# Reading an antibody's interface with archaeal Rpo4, one substitution at a time

One aspartate gives this binding site its character. It sits at the end of a helix with lysines close by, and in the starting model both antibody chains hydrogen-bond to it. The protein is Rpo4, an RNA polymerase subunit from the TACK group of archaea, where it pairs with Rpo7 to form the polymerase's stalk. The binder is an antibody Fv, one heavy and one light variable domain. Everything below is computed, not measured: models generated the interfaces, and scoring those models gave the predicted binding effects.

Target, Rpo4: MSFKVLSKKPITIHEAKEMLAKAVEGMDLESDQLLLRTLDYLSKFSKIDGQTARRIVERLVAEVELTEEEAVEVVNILPGTVEELRTITNGWRKMMKTETLEKILHILAEETGKKS

Starting antibody: VH: EVQLQQSGPELVQPGASVKISCKTSGYTLTVDDMHWVKQSHGKSLEWIGGILYGNGDTSYKQSFKDKATLTVDKSSSTAYMELNSLTSEDSAVYYCATGNLAYWGQGTLVTVSA VL: DILLTQSPAILSVSPGERVSFSCRASQSVYLFLHWFQQRINGSPRLLIEYARFSFSGIPSRFSGSGSGTDFTLTINSVESEDIADYYCQQSWLMPYTFGSGTKLEIK

Predicted complex (target, then binder):
């Protein structure tokens, strides 16, 4: 069976970690330093699961009108303050109102706070 | 060989603060993180929080969010945990650990007494 | 928070016996489950990382299996030096969590 790639969509690092975790879960693996290093790396950067990450991306696109690429960048970092968020948005070549940045942080807080 | 050396035991009064150090020696990846774990006498291990050496990002268990503060000094390969407003409930052995908890310090006994 | 339930609380076995430790997670942690040994007055010692991979220097009598929510640590032939508490720990999501432990006794 063959597949065509119809489009490329950006995914978050949290989704990538989950995809890798699923792919290796059922495999009969021998010990491998590269595999272990990859799993270590993904463990350090994953603060939320892939479903939560995708939900946040969708909300940022729909409610704040970010592009998917912009939303993914925000979700990969999960900024906690306006200052942290500005370090991300300064590279977008857009003027971002503080009100918009606070809305982004509110969405992040809602979605990560629902996960106790 | 990777080694984590913690600061020595602390005997402190209620309400005080304590700052525990954890110095890493040997070859360690610069993107590694440091975790802190509490063990009260006769009880299981409890993760307090972790900090990334690279950017100082922290994560805390909710119950320790207002109790513990994690910092790092990259130039000296030393991580710190400060515990504030100590009570008898904070008396425990505290461990630092890195390399996805592969390497552990020797533990620091904190005793909070009247 | 991901709960890790270890059973039984105490295992009492004779030298040379095969023993198994159980750890169950409240949600899938995939392979991000690790096993530790803690002898009296000692620091935790990593035995098995990522459910099934022996850490460097760990005796071959220790092995791990499982994925998802059900995990097993096995000691093929127990030795007297294996008297300790054994903990599982997940690193799938923060906060990281530990099981309550299983005490191994040699009778």
């Amino acid at each position: 069976m063959s597949f065509k790639v119809l489009s490329k969509k950006p995914i978050t690092i949290h989704e990538a970690k989950e995809m890798l975790a699923k792919a290796v879960e059922g495999m009969d693996l021998e010990s491998d330093q590269l595999l272990l290093r990859t799993l270590d790396y993904l463990s350090k950067f994953s603060k939320i699961d892939g479903q939560t990450a995708r939900r946040i991306v969708e909300r940022l696109v729909a409610e704040v009108e970010l592009t998917e690429e912009e939303a993914v960048e925000v979700v990969n970092i999960l900024p906690g303050t306006v200052e942290e968020l500005r370090t991300i948005t300064n590279g977008w070549r857009k003027m971002m109102k503080t009100e918009t940045l606070e809305k982004i942080l509110h969405i992040l807080a809602e979605e990560t706070g629902k996960k106790s | 060989e990777v080694q984590l050396q913690q600061s020595g035991p602390e005997l402190v009064q209620p309400g005080a603060s304590v700052k525990i150090s954890c110095k890493t020696s040997g070859y360690t990846l610069t993107v590694d993180d440091m975790h802190w774990v509490k063990q009260s006498h006769g009880k299981s291990l409890e993760w307090i929080g972790g900090i990334l050496y690279g950017n100082g990002d922290t994560s805390y268990k909710q119950s320790f969010k207002d109790k513990a503060t994690l910092t790092v000094d990259k130039s000296s390969s030393t991580a710190y945990m400060e515990l504030n407003s100590l009570t008898s409930e904070d008396s425990a052995v505290y461990y630092c650990a890195t390399g996805n908890l592969a390497y552990w310090g020797q533990g620091t006994l904190v005793t909070v007494s009247a | 928070d991901i709960l890790l339930t270890q059973s039984p609380a105490i295992l009492s076995v004779s030298p040379g016996e095969r023993v198994s430790f159980s750890c169950r997670a409240s949600q899938s942690v995939y392979l991000f489950l690790h096993w530790f040994q803690q002898r009296i007055n000692g620091s935790p010692r990593l035995l098995i990382e990522y459910a099934r991979f022996s850490f460097s220097g760990i005796p071959s009598r220790f092995s791990g299996s499982g994925s998802g929510t059900d995990f097993t640590l096995t000691i093929n032939s127990v030795e007297s030096e294996d008297i300790a508490d054994y903990y599982c720990q997940q690193s799938w999501l923060m906060p990281y969590t530990f099981g309550s432990g299983t005490k191994l006794e040699i009778k």

Residues are numbered sequentially along each chain. The aspartate is Asp40 of the target. In the starting model, heavy Asn100 and light Tyr50 bonded to it, heavy Asp32 and Asp57 paired with target Lys44 and Lys47, and the light chain covered the helices from Lys17 to Leu39. Each mutant below was compared with the parent sequence, meaning the best design up to that point.

## Light-chain tyrosines on the helices

The first mutant was Y30L + Y50H in the light chain. Tyr30 hydrogen-bonded to target Glu18 and packed on Ala21, Lys22 and Glu25. Tyr50 lay against Leu36, Leu39 and Asp40, and also hydrogen-bonded to Asp40. Applied to this binder, the pair was predicted to yield a much looser binder of Rpo4, so the parent sequence stayed. The model could no longer place either new side chain reliably. Both substitutions removed a large phenol, which may be why, but the two effects can't be separated here.

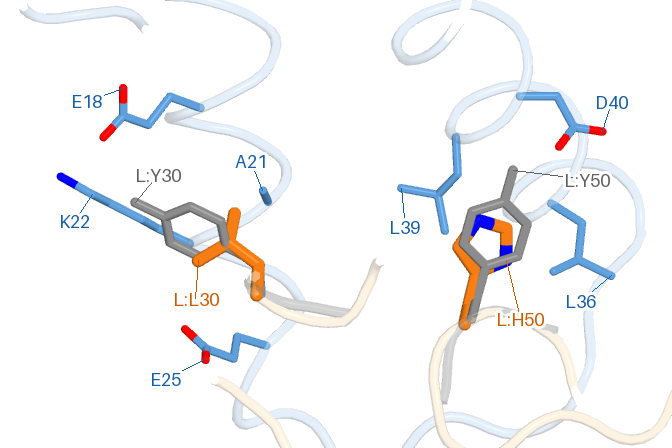
Close-up of light Y30L and Y50H laid onto the earlier design's pose, with the old side chains gray, the new ones orange and target residues such as Glu18, Leu39 and Asp40 blue. In every panel, a dashed line is a polar contact in that particular model; the text follows the consensus of the predictions, so the two can differ.

## The heavy chain beside Lys47

Next came heavy D57E + G99N. Asp57 formed a salt bridge with target Lys47, while Gly99 had no steady contact. Introduced into the parent sequence, the pair was predicted to produce a gain in binding, and it was carried forward. Glu57 kept the salt bridge, and Asn99 still touched nothing steadily. Glutamate has the same charge on a longer arm, which may suit a lysine partner, but the contacts don't settle which substitution helped.

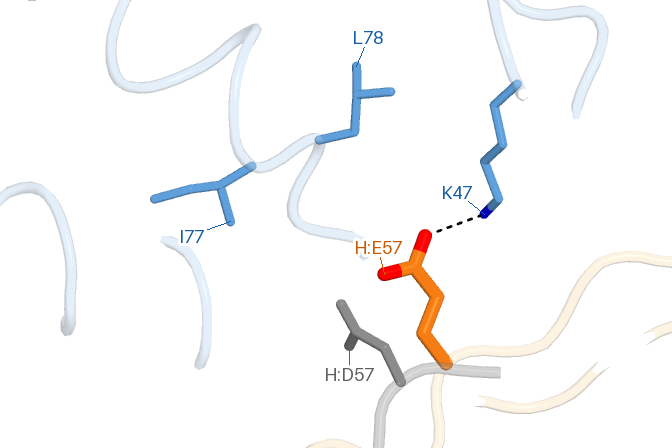
Close-up of heavy D57E, with target Lys47.

## Light Phe32 and the third light-chain loop

Light F32L + L93Y followed. Phe32 packed on target Lys17, Leu39 and Ser43, and Leu93 on Ile48 and Asp49. For this mutant, we'd expect binding to be weaker than the parent sequence's, which was kept. Leu32 held on to Leu39 alone. Tyr93 kept its packing and added a hydrogen bond to the backbone of Asp49, but the whole pose shifted and light Tyr30 lost its bond to Glu18. That lost bond may have cost more than the new one gave.

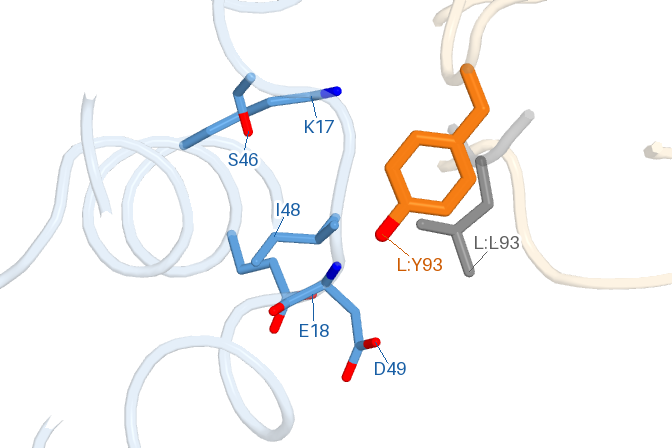
Close-up of light L93Y, with target residues including Ile48 and Asp49.

A broader change to the light chain was F32Y + R52L + S91D + L93F. Besides the contacts of Phe32 and Leu93, it affected Arg52, whose side chain hydrogen-bonded to the backbone of target Met27, and Ser91, whose own backbone bonded to Ser46. The predicted outcome for binding was a steep decline, and the parent sequence stood. None of the four new residues settled into a dependable position. Leucine can't replace arginine's hydrogen bond, but with four substitutions at once the blame can't be assigned.

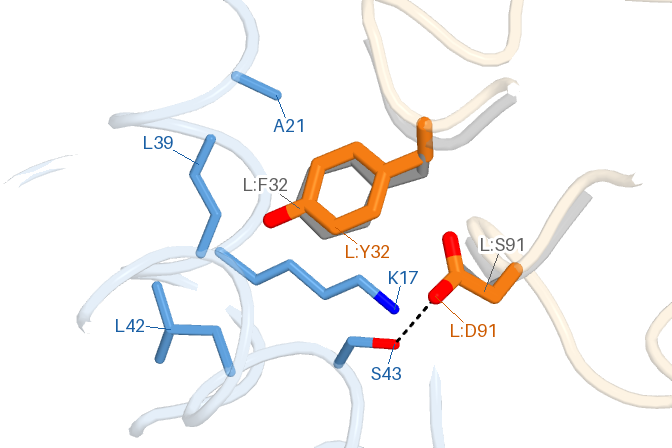
Close-up of light F32Y and S91D, with target residues including Lys17, Leu39 and Ser43.

The next mutant joined heavy Y53L + N99F to light M94V + Y96W. The two heavy residues had no steady contact. Light Met94 paired backbone to backbone with target Ser46 and packed on it, and the Tyr96 side chain hydrogen-bonded to the backbone of Ser43. After these substitutions, the predicted affinity was the same, and the parent sequence was retained. Val94 kept the backbone pairing, which may have helped hold this edge. Trp96 found no steady partner, and heavy Glu57 lost its salt bridge, yet heavy Leu52 and Asn100 picked up contacts with Lys44.

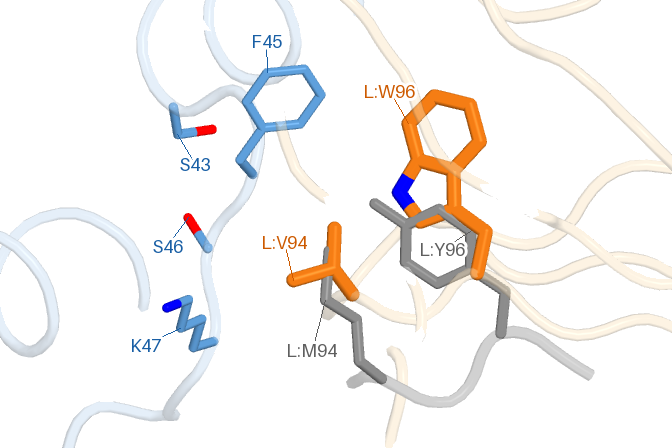
Close-up of light M94V and Y96W, with target residues Ser43, Phe45, Ser46 and Lys47.

## Around Asp40

Light Y50L + L93G returned to Tyr50, which by now packed on target Leu39 and Asp40 and hydrogen-bonded to both, and to Ser43 as well. Leu93 still covered Ile48 and Asp49. Applied to this binder, the pair was predicted to yield a far looser binder, and it was dropped. Neither new residue had a trustworthy placement. Leucine has no hydroxyl or ring, and glycine has no side chain to pack, so either loss could have contributed.

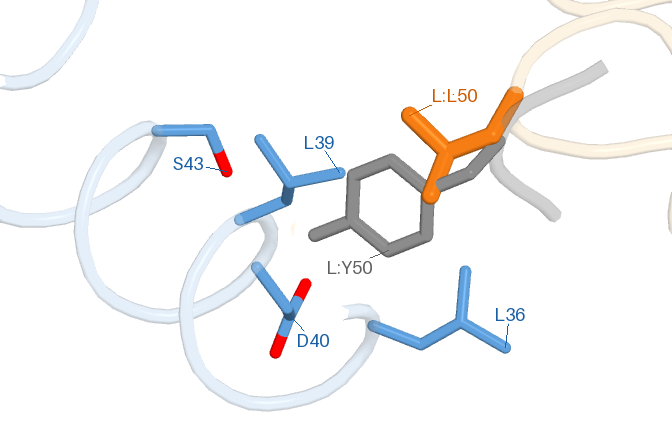
Close-up of light Y50L, with target residues Leu36, Leu39, Asp40 and Ser43.

Another mutant combined heavy D32L + N100H with light S28R + F32I. Heavy Asp32 made a salt bridge with target Lys44, and the Asn100 side chain hydrogen-bonded to the backbone of Asp40. Light Ser28 only grazed Glu25, and Phe32 packed as before. Introduced into the parent sequence, the set was predicted to produce a loss in binding, so it was not kept. Arg28 did gain a salt bridge with Glu25. On the other side of the ledger, Leu32 could only pack on Lys44, His100 packed on Asp40 without the hydrogen bond, and Ile32 just reached Leu39. Swapping a charge for a greasy side chain beside a lysine is a plausible part of the cost.

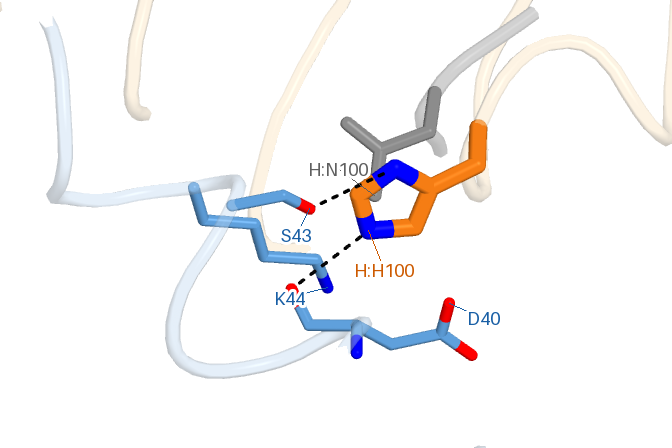
Close-up of heavy N100H, with target residues Asp40, Ser43 and Lys44.

Heavy S59N was then joined to light F32L + Y50F + Y96F. Heavy Ser59 brushed target Lys47, and the three light aromatics had the contacts already described. For this mutant, we'd expect binding to be on par with the parent sequence's, which remained in place. Phe50 lost the hydrogen bonds but still packed on Leu36, Leu39 and Asp40. Asn59 packed on Lys47 and Phe96 on Ser46, while Leu32 made only glancing contact. The ring at position 50 may therefore matter more than its hydroxyl, unless the other substitutions made up the difference.

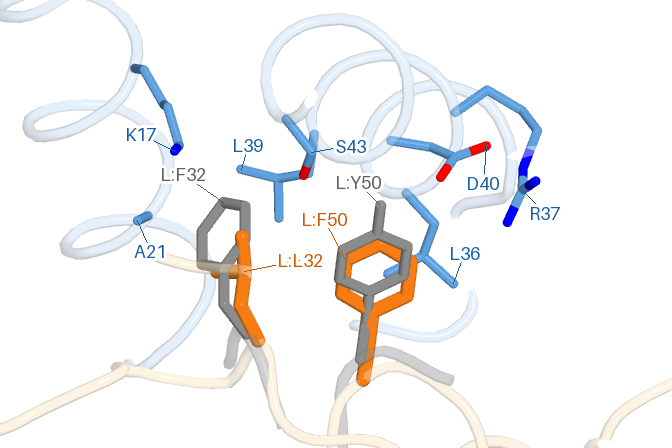
Close-up of light F32L and Y50F, with target residues including Leu36, Leu39 and Asp40.

Heavy E57V came with light Y30L + Y50N + Y96W. This put at stake the salt bridge to target Lys47, Tyr30's contacts with Glu18, Ala21 and Lys22, Tyr50's bonds around Asp40 and Tyr96's bond to Ser43. The predicted outcome was a severe decline, and the parent sequence stayed. The model had no reliable arrangement for any of the four. Losing a charge and two large aromatics together could explain it, though not which loss mattered most.

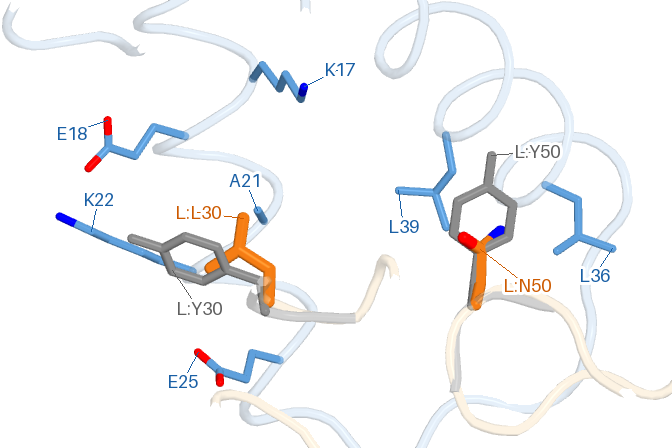
Close-up of light Y30L and Y50N laid onto the earlier design's pose, with target residues including Glu18, Ala21 and Leu39.

Heavy N100I + light Y50W changed both residues that bonded to target Asp40. After the substitutions, the predicted affinity was lower, and neither was carried forward. Ile100 packed on Asp40 and Lys44, and Trp50 on Leu36, Leu39 and Asp40, but the hydrogen bonds of both positions were gone. Packing alone may be a poor exchange beside a charged aspartate.

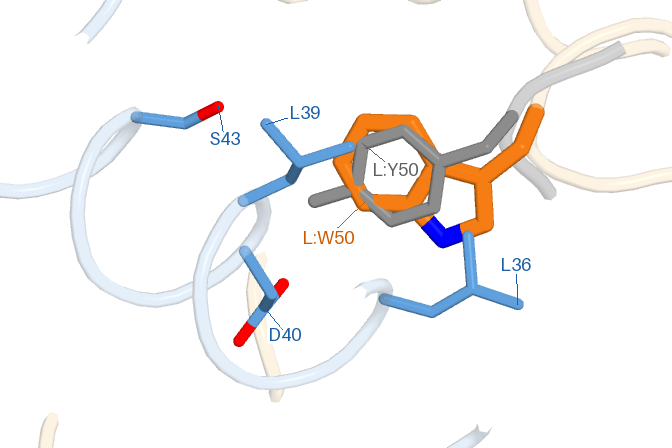
Close-up of light Y50W, with target residues Leu36, Leu39, Asp40 and Ser43.

## The second and third light-chain loops

Light F53T + M94H came next. Phe53 packed on target Ser31, Leu35 and Leu36, while Met94 had its backbone pairing and packing with Ser46. Applied to this binder, the pair was predicted to yield a tighter binder, and it became the new parent sequence. Thr53 packed on Glu30 and Leu36, and His94 kept both of Met94's contacts. Nearby, light Glu49 formed a salt bridge with Arg37, and Arg52 gained a bond to the backbone of Glu25. A smaller, more polar residue may suit the ground near Glu30, but the two substitutions were not tested apart.

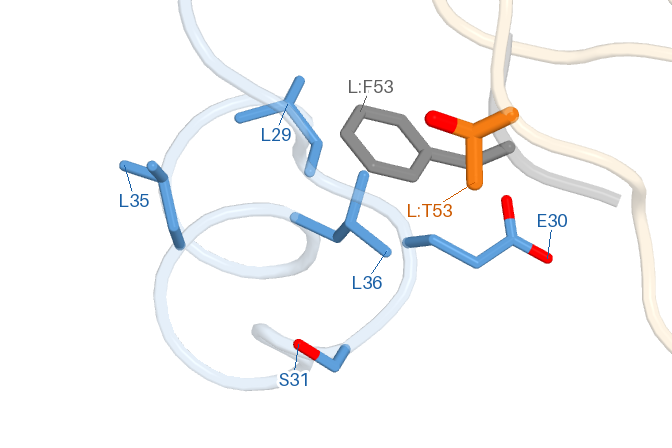
Close-up of light F53T, with target residues including Glu30, Leu35 and Leu36.

Light S91A + W92E followed. Ser91 hardly met the target, whereas Trp92 packed on Lys17, Glu18 and Ala21 and used its backbone to bond to Lys17 and Ser46. Introduced into the parent sequence, the pair was predicted to produce no net change in binding, and it was set aside. The backbones of Ala91 and Glu92 both bonded to Lys17. Glu92 also sat close to Glu18, and that like charge may have offset any benefit from being near the lysine.

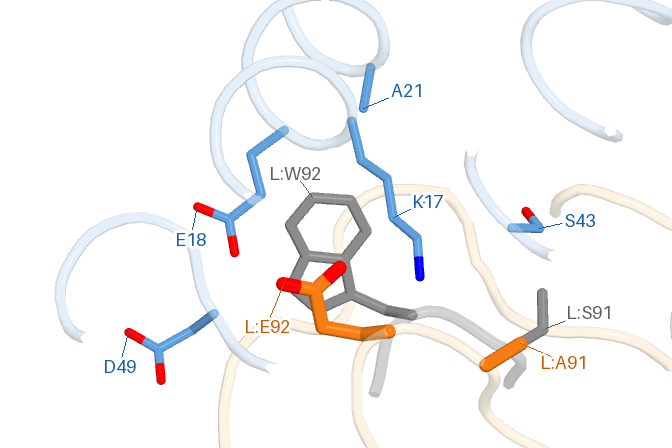
Close-up of light S91A and W92E, with target residues including Lys17 and Glu18.

Light Y50M + L93S tested two familiar positions, one bonded to target Asp40 and packed on Leu36 and Leu39, the other packed on Ile48 and Asp49. For this mutant, we'd expect binding to be far weaker than the parent sequence's, which held its place. Met50 packed on Leu29, Leu36 and Leu39 but made no hydrogen bond, and Ser93 had no steady contact. Serine is probably too small and polar to replace leucine beside Ile48.

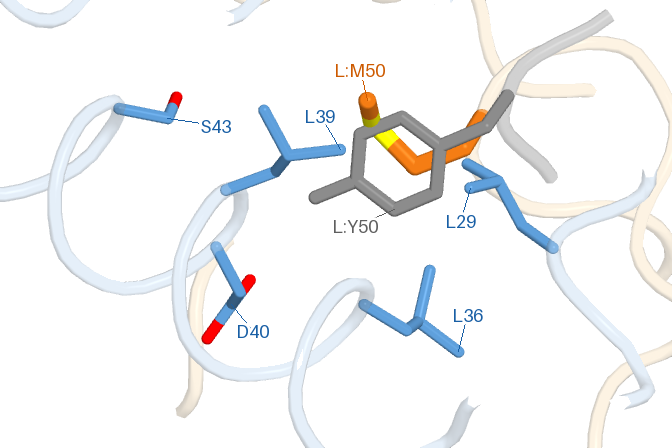
Close-up of light Y50M, with target residues including Leu36, Leu39 and Asp40.

## The first light-chain loop, and the third again

Light Y30Q + L31I altered neighbors. Tyr30 bonded to target Glu18 and packed on Ala21, Lys22 and Glu25, and Leu31 packed on Val24, Glu25 and Leu29. The predicted outcome for binding was a decline, so the parent sequence was kept. Gln30 packed only on Ala21, and Ile31 made just light contact. Glutamine is polar but has no ring, which may explain the thinner coverage.

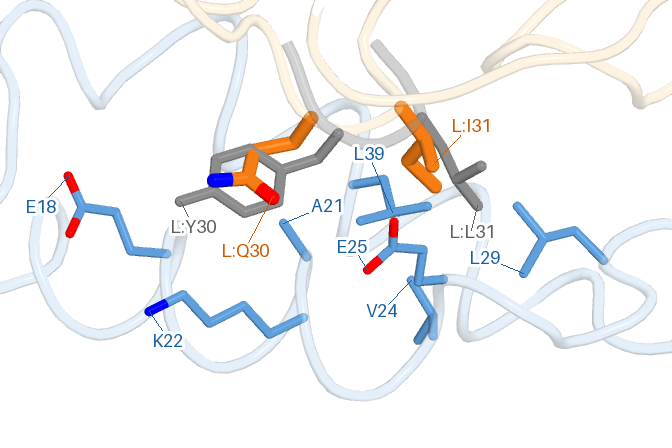
Close-up of light Y30Q and L31I, with target residues including Glu18, Ala21 and Val24.

Light S91A + W92E then returned, this time with heavy Y53I and light Y96W. Heavy Tyr53 had no steady contact, and light Tyr96 only skimmed target Ser43. After these substitutions, the predicted affinity was higher, and all four were carried forward. Glu92 now formed a salt bridge with Lys17, despite still lying near Glu18, and Trp96 packed on Ser46 and hydrogen-bonded to it. Since S91A + W92E alone had made no difference in the same parent sequence, the gain seems to depend on adding Y53I and Y96W. Trp96 is the likelier contributor, as Ile53 touched nothing steadily.

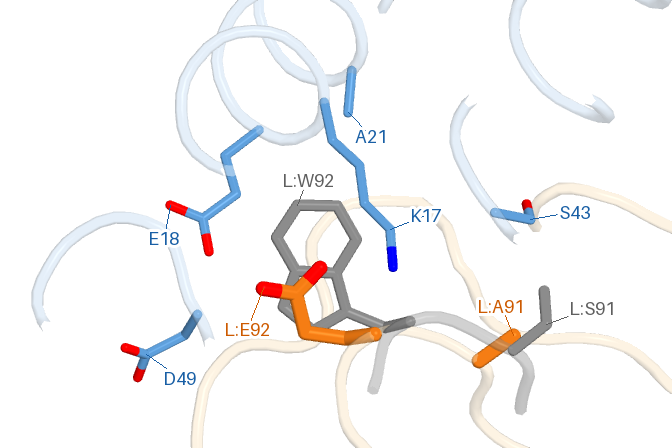
Close-up of light S91A and W92E, with target residues including Lys17 and Glu18.

Light Y30G + F32V cut back two aromatics. Tyr30 bonded to target Glu18 and packed on Ala21 and Lys22, while Phe32 packed on Lys17, Ala21 and Leu39. Applied to this binder, the pair was predicted to yield a far looser binder, and the parent sequence stayed. Neither new residue could be placed with confidence. Losing both rings probably left too little to cover the helices.

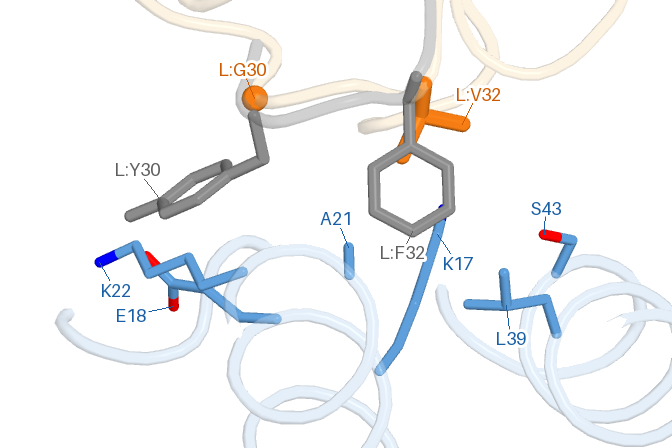
Close-up of light Y30G and F32V, with target residues including Glu18, Ala21 and Leu39.

The best design overall was therefore the one that gained heavy Y53I and light S91A + W92E + Y96W. It was predicted to bind far more strongly than the starting antibody.

Final antibody: VH: EVQLQQSGPELVQPGASVKISCKTSGYTLTVDDMHWVKQSHGKSLEWIGGILIGNGETSYKQSFKDKATLTVDKSSSTAYMELNSLTSEDSAVYYCATNNLAYWGQGTLVTVSA VL: DILLTQSPAILSVSPGERVSFSCRASQSVYLFLHWFQQRINGSPRLLIEYARTSFSGIPSRFSGSGSGTDFTLTINSVESEDIADYYCQQAELHPWTFGSGTKLEIK

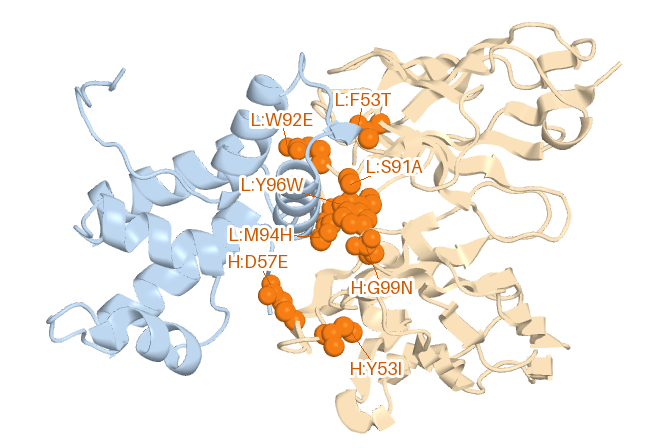
The whole final complex, with the target pale blue, the binder pale orange and the side chains that differ from the start shown as orange spheres.

## What this target wants from a binder

The predictions favor a light chain that lays aromatics across the target's helices. Tyrosine at light 30 fits best: leucine, glutamine and glycine all came with losses, though always alongside other substitutions. Light 50 favors a tyrosine that packs on Leu36 and Leu39 and bonds around Asp40. Phenylalanine was tolerated in one combination, while histidine, leucine, asparagine, methionine and tryptophan all appeared in weaker mutants. Light 32 is less clear, since leucine appeared in both a weaker mutant and an unchanged one.

Leucine is favored at light 93, against Ile48 and Asp49. Tyrosine, phenylalanine, glycine and serine there all came with losses, again never alone. Nearby, the final model pairs Glu92 with Lys17 and sets Trp96 on Ser46, a combination that did better than the glutamate without the tryptophan.

From the heavy chain, the target's lysines call for acids: Asp32 near Lys44 and Glu57 near Lys47. Asparagine at heavy 100 is favored for its hydrogen bonds near Asp40, as histidine and isoleucine both came with declines. The changes to avoid are those that trade these acids for greasy residues, shrink the light-chain aromatics or uncover Ile48.